The target was the CoA-binding protein of Bdellovibrio bacteriovorus.

Target sequence: MKEKVAILGASKNPERYSYLALKMLQEYGHTVFPVNPGLNEIEGVPVTASLSDLQGIDTVTLYMNPKNLEPHVDKIIKLKPRRVIFNPGTESREIETALQNAGIETLEACTLVMLRTNQFEK

Starting minibinder sequence: DKKVKEKLFKVFKKQFEDYMGEVVTNKELKKIIRKLLKKAIKKYDENDDEYPMKVYEYVGKKLIKLRKELLKKQ

This is the structural model for those sequences.
Amino acid sequence: MKEKVAILGASKNPERYSYLALKMLQEYGHTVFPVNPGLNEIEGVPVTASLSDLQGIDTVTLYMNPKNLEPHVDKIIKLKPRRVIFNPGTESREIETALQNAGIETLEACTLVMLRTNQFEK
Amino acid sequence: DKKVKEKLFKVFKKQFEDYMGEVVTNKELKKIIRKLLKKAIKKYDENDDEYPMKVYEYVGKKLIKLRKELLKKQ
Repeated sequence: MKEKVAILGASKNPERYSYLALKMLQEYGHTVFPVNPGLNEIEGVPVTASLSDLQGIDTVTLYMNPKNLEPHVDKIIKLKPRRVIFNPGTESREIETALQNAGIETLEACTLVMLRTNQFEK
Repeated sequence: DKKVKEKLFKVFKKQFEDYMGEVVTNKELKKIIRKLLKKAIKKYDENDDEYPMKVYEYVGKKLIKLRKELLKKQ
């Protein structure tokens, strides 16, 4: 089933993994909502400043380190996605526990690899 | 770094054990991941803020290719 996916830490730099994730999620037919307060668009896709502006998100995929992620945790909880994916380098046991306590599934995995191995939609 | 290497190893094993289980045992998979991680760690700059993801994607691409090759031999 195709998902609505928010990318927290989205980038317009084609060398960044969050940019590659945007392109690949779209290629696999998902609807992508890039989030970055410093950007208006990425390759014609509208960018929102905050998770607070979104609703109905199935997956939030994280592309920022845990220190920068801290201010967004309450917004993720209010958004109530089905799951949150911690890509390599974004992991925090404290944040994962907070999300799990709010009833949100957490997964430590690489989103690009999940897509390439058909594990994303499971 | 030793801490990053062990953390990535655990994530790789968890993400790939079912996917690779059709073609290799868990013992074989652990050996393959350790070899690939050793190569990837030397390949990329550890001061890069995307270093964990670069290492992960290098290993992941190699495992995906290996699985395709082994499935052809079945």

Nothing was measured in a laboratory; all structures and mutation effects were computer predictions.

The first candidate, Y56F/E57V in binder helix 3, ranked better than the starting design. Phe56 lay against target Pro88, Cys110 and Val113 as the tyrosine had, but brought no hydroxyl to this largely nonpolar patch. Val57 still touched target Tyr17, while giving up the glutamate's hydrogen bond to that residue and its salt bridge to target Arg116. Binder Met53 and Ile64 also lost contact with target Asn87 and Arg116, respectively. A less polar face may have suited the site, although neither mutation could be credited separately. This candidate became the template, the running best on which further mutations were made.

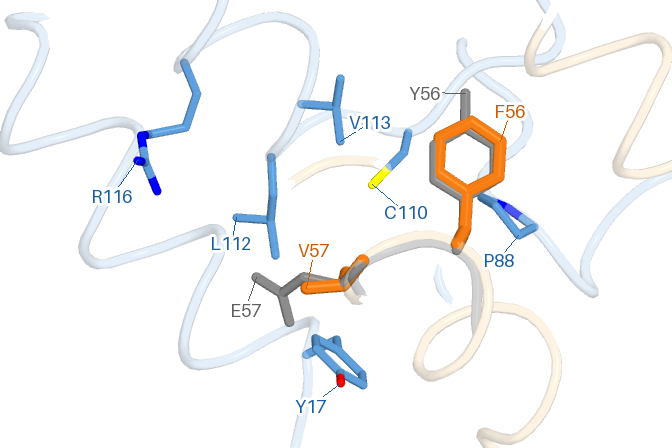
Y56F/E57V with target Tyr17, Pro88, Cys110, Val113 and Arg116, showing old side chains in gray, new ones in orange and target residues in blue. Throughout, dashed lines are the polar contacts of just the one model drawn; the description keeps to bonds found in a majority of the models.

G60S, also in helix 3, scored above the template. Glycine had made no lasting contact, whereas serine reached target Val113. The small side chain may have filled a gap or steadied the helix, which glycine tends to loosen. Ser60 was carried forward.

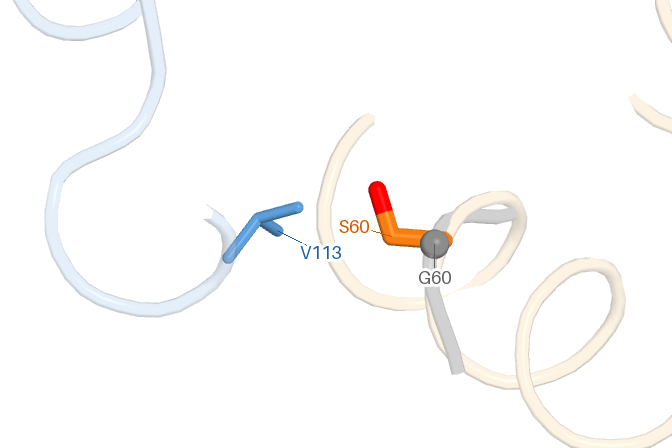
G60S beside target Val113.

The predicted effect of the reversion F56Y was negative. Both rings met target Pro88, Cys110 and Val113, suggesting that the hydroxyl was costly to accommodate near this nonpolar surface. The comparison supported Phe56, which was retained, but left the contribution of binder Val57 unresolved.

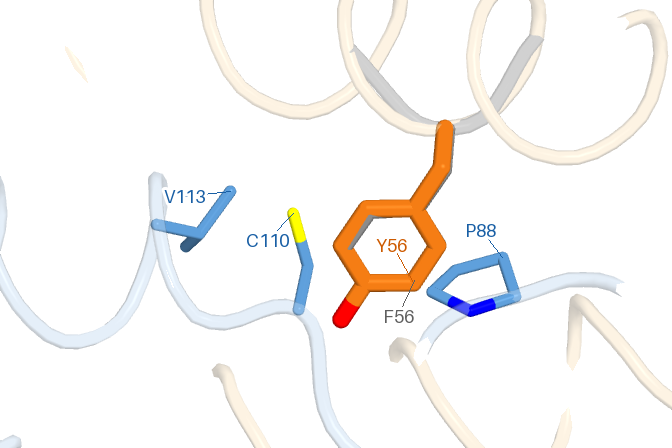
F56Y with target Pro88, Cys110 and Val113.

In helix 1, V11T was predicted to be advantageous. Valine had rested on target Glu108, while threonine only grazed target Glu91, Glu108 and Ala109. A polar group may be easier to place between two carboxylates than a methyl, though such faint contacts offered no firm explanation. Thr11 joined the template.

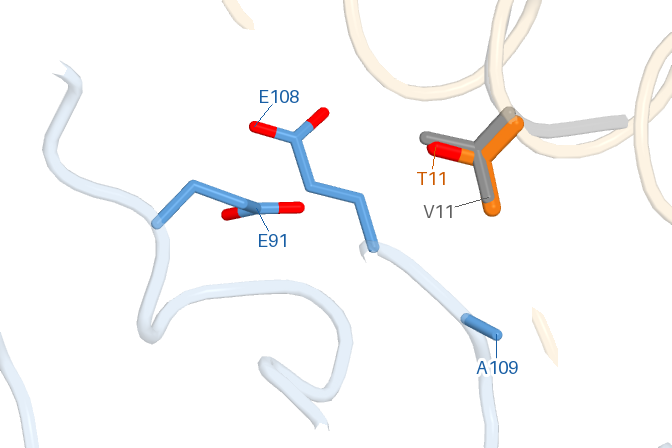
V11T near target Glu91, Glu108 and Ala109.

K14R/K72A ranked about level with the template and was not adopted. In helix 1, Arg14 formed a hydrogen bond to the backbone of target Glu108, where lysine had lacked a stable partner. Position 72, in helix 3, had no persistent target contact in either form.

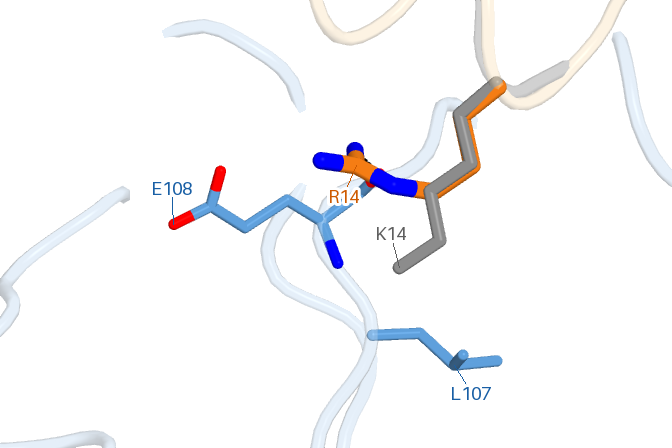
K14R with target Leu107 and Glu108.

K10R was predicted to be tolerated, without benefit. The arginine gave this previously unengaged helix 1 position a salt bridge to target Glu108, but binder Lys7 ceased to touch target Glu91. The gain and loss may have offset each other, and Lys10 was kept.

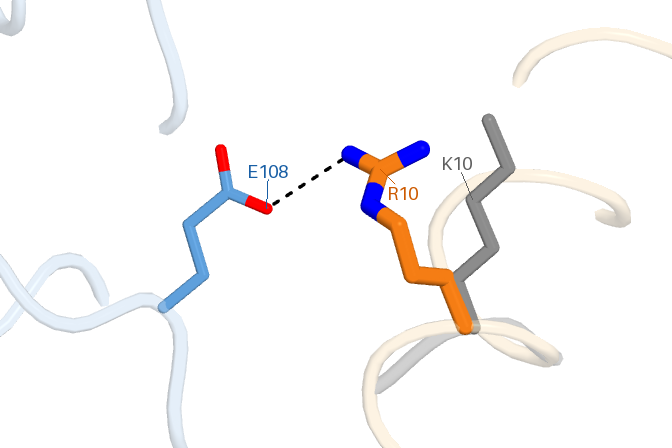
K10R beside target Glu108.

The helix 2 mutation I32L left the ranking essentially unchanged. Neither isomer engaged the target consistently, and the exchange preserved size and hydrophobicity. The template kept Ile32.

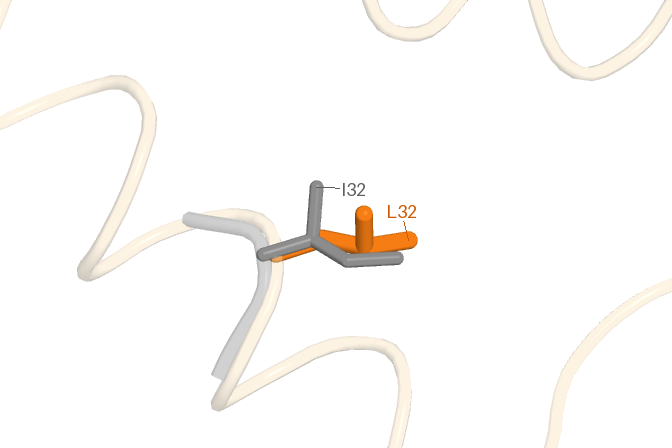
I32L, with no target residue near enough to be drawn.

On its own, K14R scored on a par with the template. Unlike lysine, the arginine made both a backbone hydrogen bond and a salt bridge with target Glu108, while binder Lys7 again lost target Glu91. Charged pairs at a surface compete with water, which may explain why the extra bonds brought no net gain. The mutation was set aside.

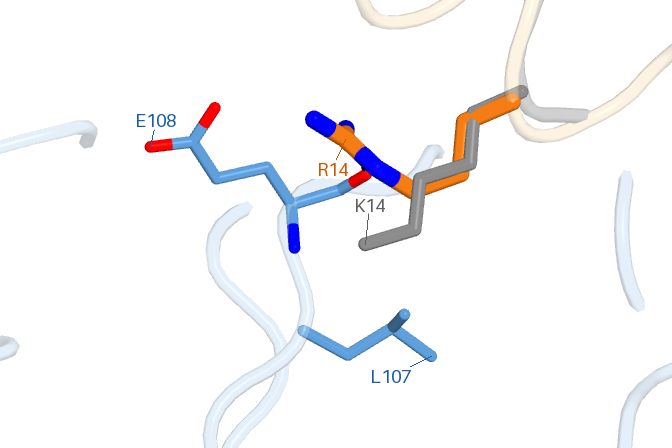
K14R alongside target Leu107 and Glu108.

For K7R, in helix 1, the predicted effect was neutral. Arginine preserved the lysine's contact with target Glu91 and added a salt bridge to it. Charge pairing with these glutamates again appeared to count for little, and Lys7 remained.

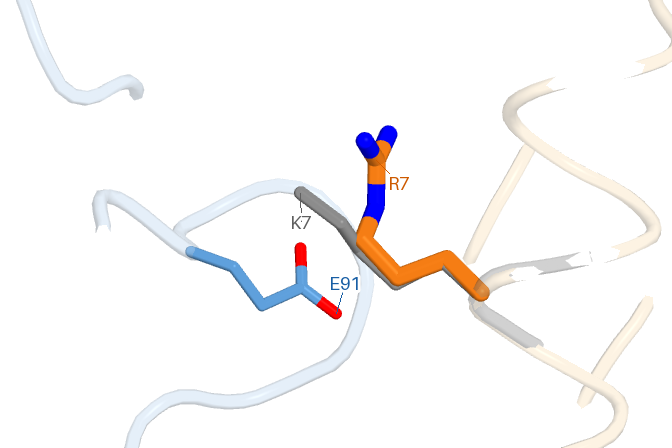
K7R next to target Glu91.

F16H/I32L ranked far worse than the template and was discarded. In helix 1, Phe16 had leaned on target Val113, which histidine scarcely reached, and binder Leu8 lost its contact with target Pro88. Position 32 stayed out of the interface. Because I32L alone had been neutral, the likelier cause was the smaller, more polar ring at position 16, a poor partner for a valine.

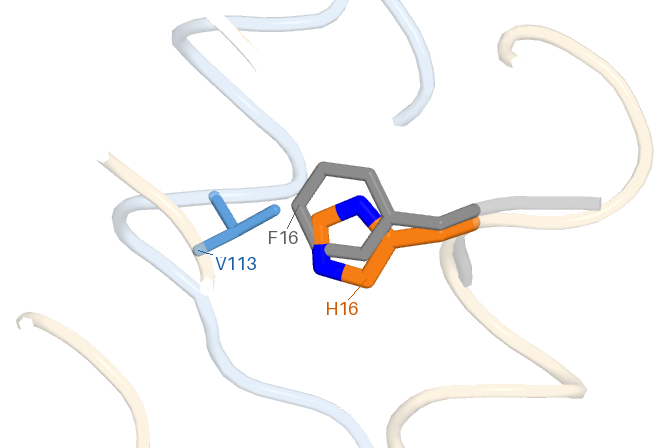
F16H beside target Val113.

F56L was expected to reduce affinity sharply. Leucine still touched target Pro88, Cys110 and Val113, so its immediate partners did not explain the drop, although binder Leu8 came away from target Pro88. The broad, flat phenyl ring may have filled the patch in a way that also seated helix 1. Phe56 stayed in the template.

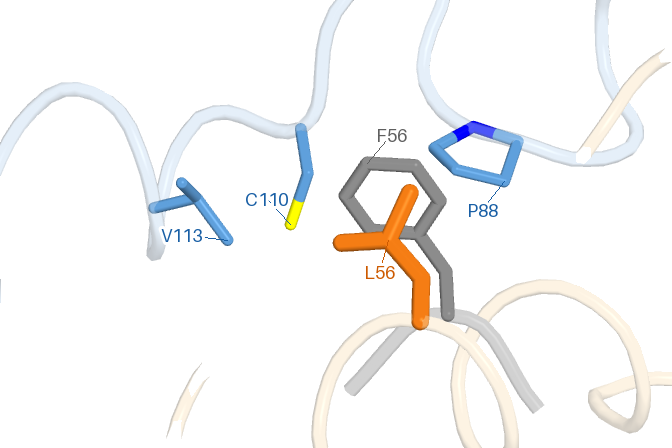
F56L with target Pro88, Cys110 and Val113.

Reversing a helix 1 charge with E6K made no appreciable difference to the ranking. Neither glutamate nor lysine held a target contact, consistent with a position outside the interface. The mutation was not kept.

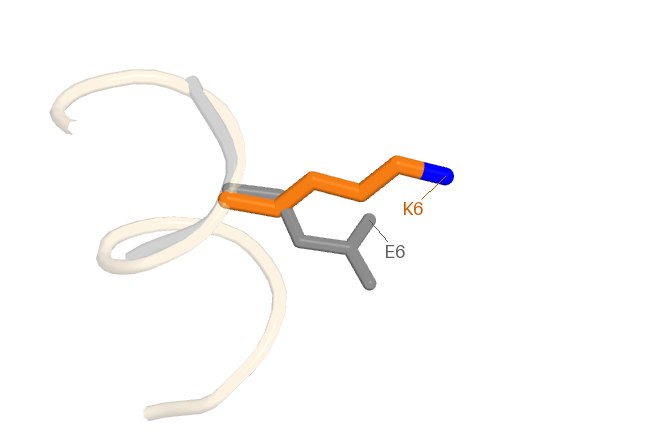
E6K, with no target residue within drawing distance.

The F56I candidate scored far below the template and was dropped. Isoleucine retained target Pro88 and Cys110 but not Val113. Binder Leu8 also lost target Pro88, and binder Lys61 came close to the like charge of target Arg116. As with leucine, hydrophobicity alone seemed unable to replace the ring's shape and reach.

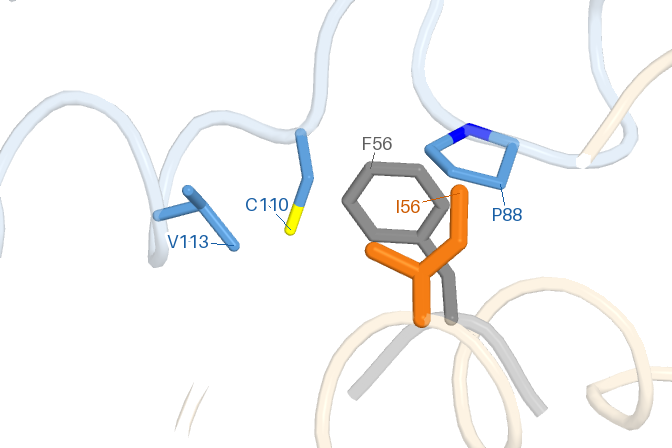
F56I among target Pro88, Cys110 and Val113.

K7R/F16H was predicted to be damaging. Arg7 touched target Glu91 as lysine had, this time without a salt bridge, while His16 kept only a trace of the phenylalanine's contact with target Val113. F16H had now lowered the ranking with two individually neutral partners, which implicated the histidine, though it was not tested alone. Neither mutation was retained.

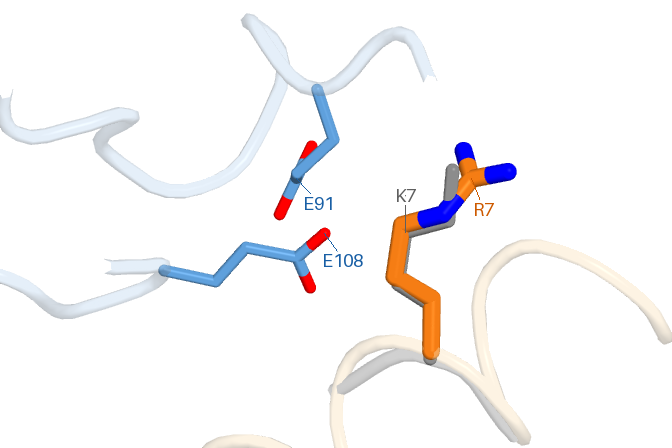
K7R with target Glu91 and Glu108.

With F56N, the design ranked worse, and the template was left as it was. The short, polar asparagine reached target Pro88 but no longer Cys110 or Val113. Binder Leu8 and Gln15 also parted from target Pro88 and Ala109, respectively. Loss of the ring's fit was again a plausible cause, but the contacts did not explain why the penalty was milder than for leucine or isoleucine.

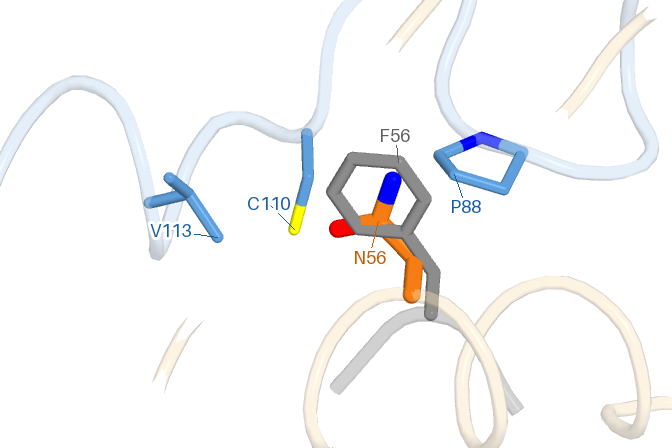
F56N near target Pro88, Cys110 and Val113.

K7H was expected to leave affinity about the same. Histidine maintained the contact with target Glu91 and added hydrogen bonds to target Glu91 and Glu108. Lysine, arginine and histidine thus appeared interchangeable here, and Lys7 was kept.

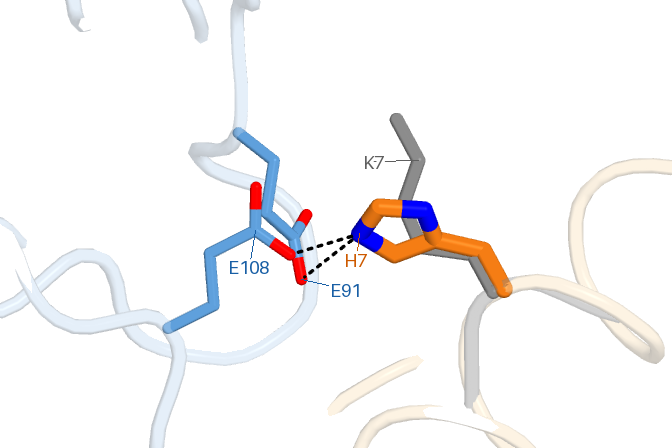
K7H with target Glu91 and Glu108.

K72A alone scored much like the template and was not adopted. Near the end of helix 3, neither lysine nor alanine engaged the target, so shortening the side chain removed no interface contact.

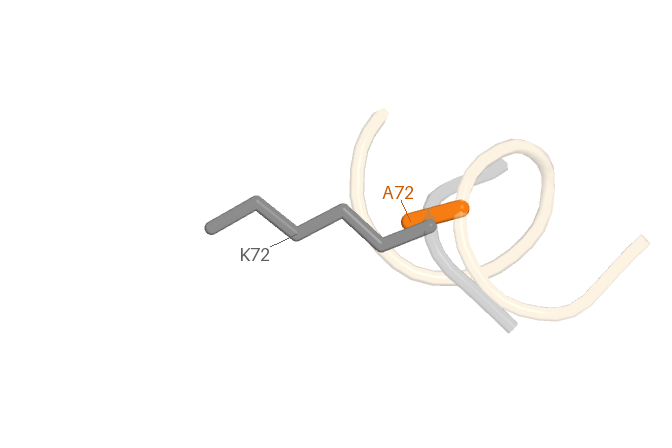
K72A, with no target residue close enough to show.

The best design overall carried V11T/Y56F/E57V/G60S. It ranked far better than the starting design, and its interface was predicted with confidence.

Final minibinder sequence: DKKVKEKLFKTFKKQFEDYMGEVVTNKELKKIIRKLLKKAIKKYDENDDEYPMKVFVYVSKKLIKLRKELLKKQ

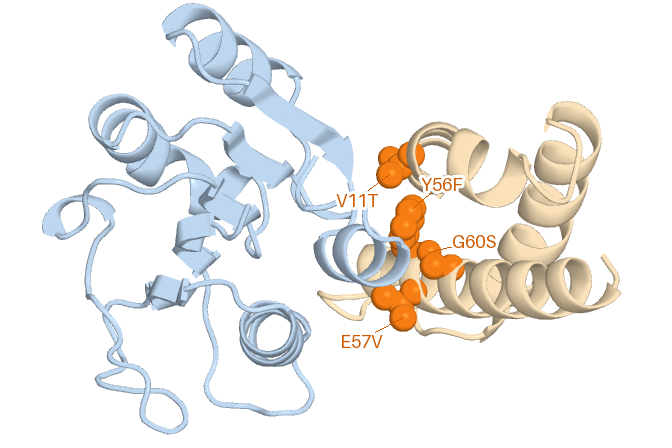
The final complex, with the target in pale blue, the binder in pale orange and the side chains that differ from the start as orange spheres.

Taken together, the predictions favored a binder that covered target Pro88, Cys110 and Val113 with closely fitting nonpolar side chains. The clearest preference was for phenylalanine at binder position 56, and the paired mutations pointed to phenylalanine at 16 as well. Serine was preferred to glycine at 60, beside target Val113, and threonine to valine at 11, near the target's glutamates. Binder Val57 was compatible with target Tyr17 but had no separately established benefit.

The rest of the modelled interface included positions that were never varied. Binder Leu8, Pro52 and Met53 gathered around target Pro88, and binder Gln15 hydrogen-bonded to the backbone of target Cys110. Binder Tyr19 and Ile64 met target Thr117, while the acidic binder loop residues Asp49 and Glu50 paired with target Arg16.

The predictions argued against tyrosine, asparagine and especially leucine or isoleucine at binder position 56, and probably against histidine at 16. They gave no reward for extra salt bridges or hydrogen bonds from binder positions 7, 10 and 14 to target Glu91 or Glu108, nor for the mutations tried outside the interface.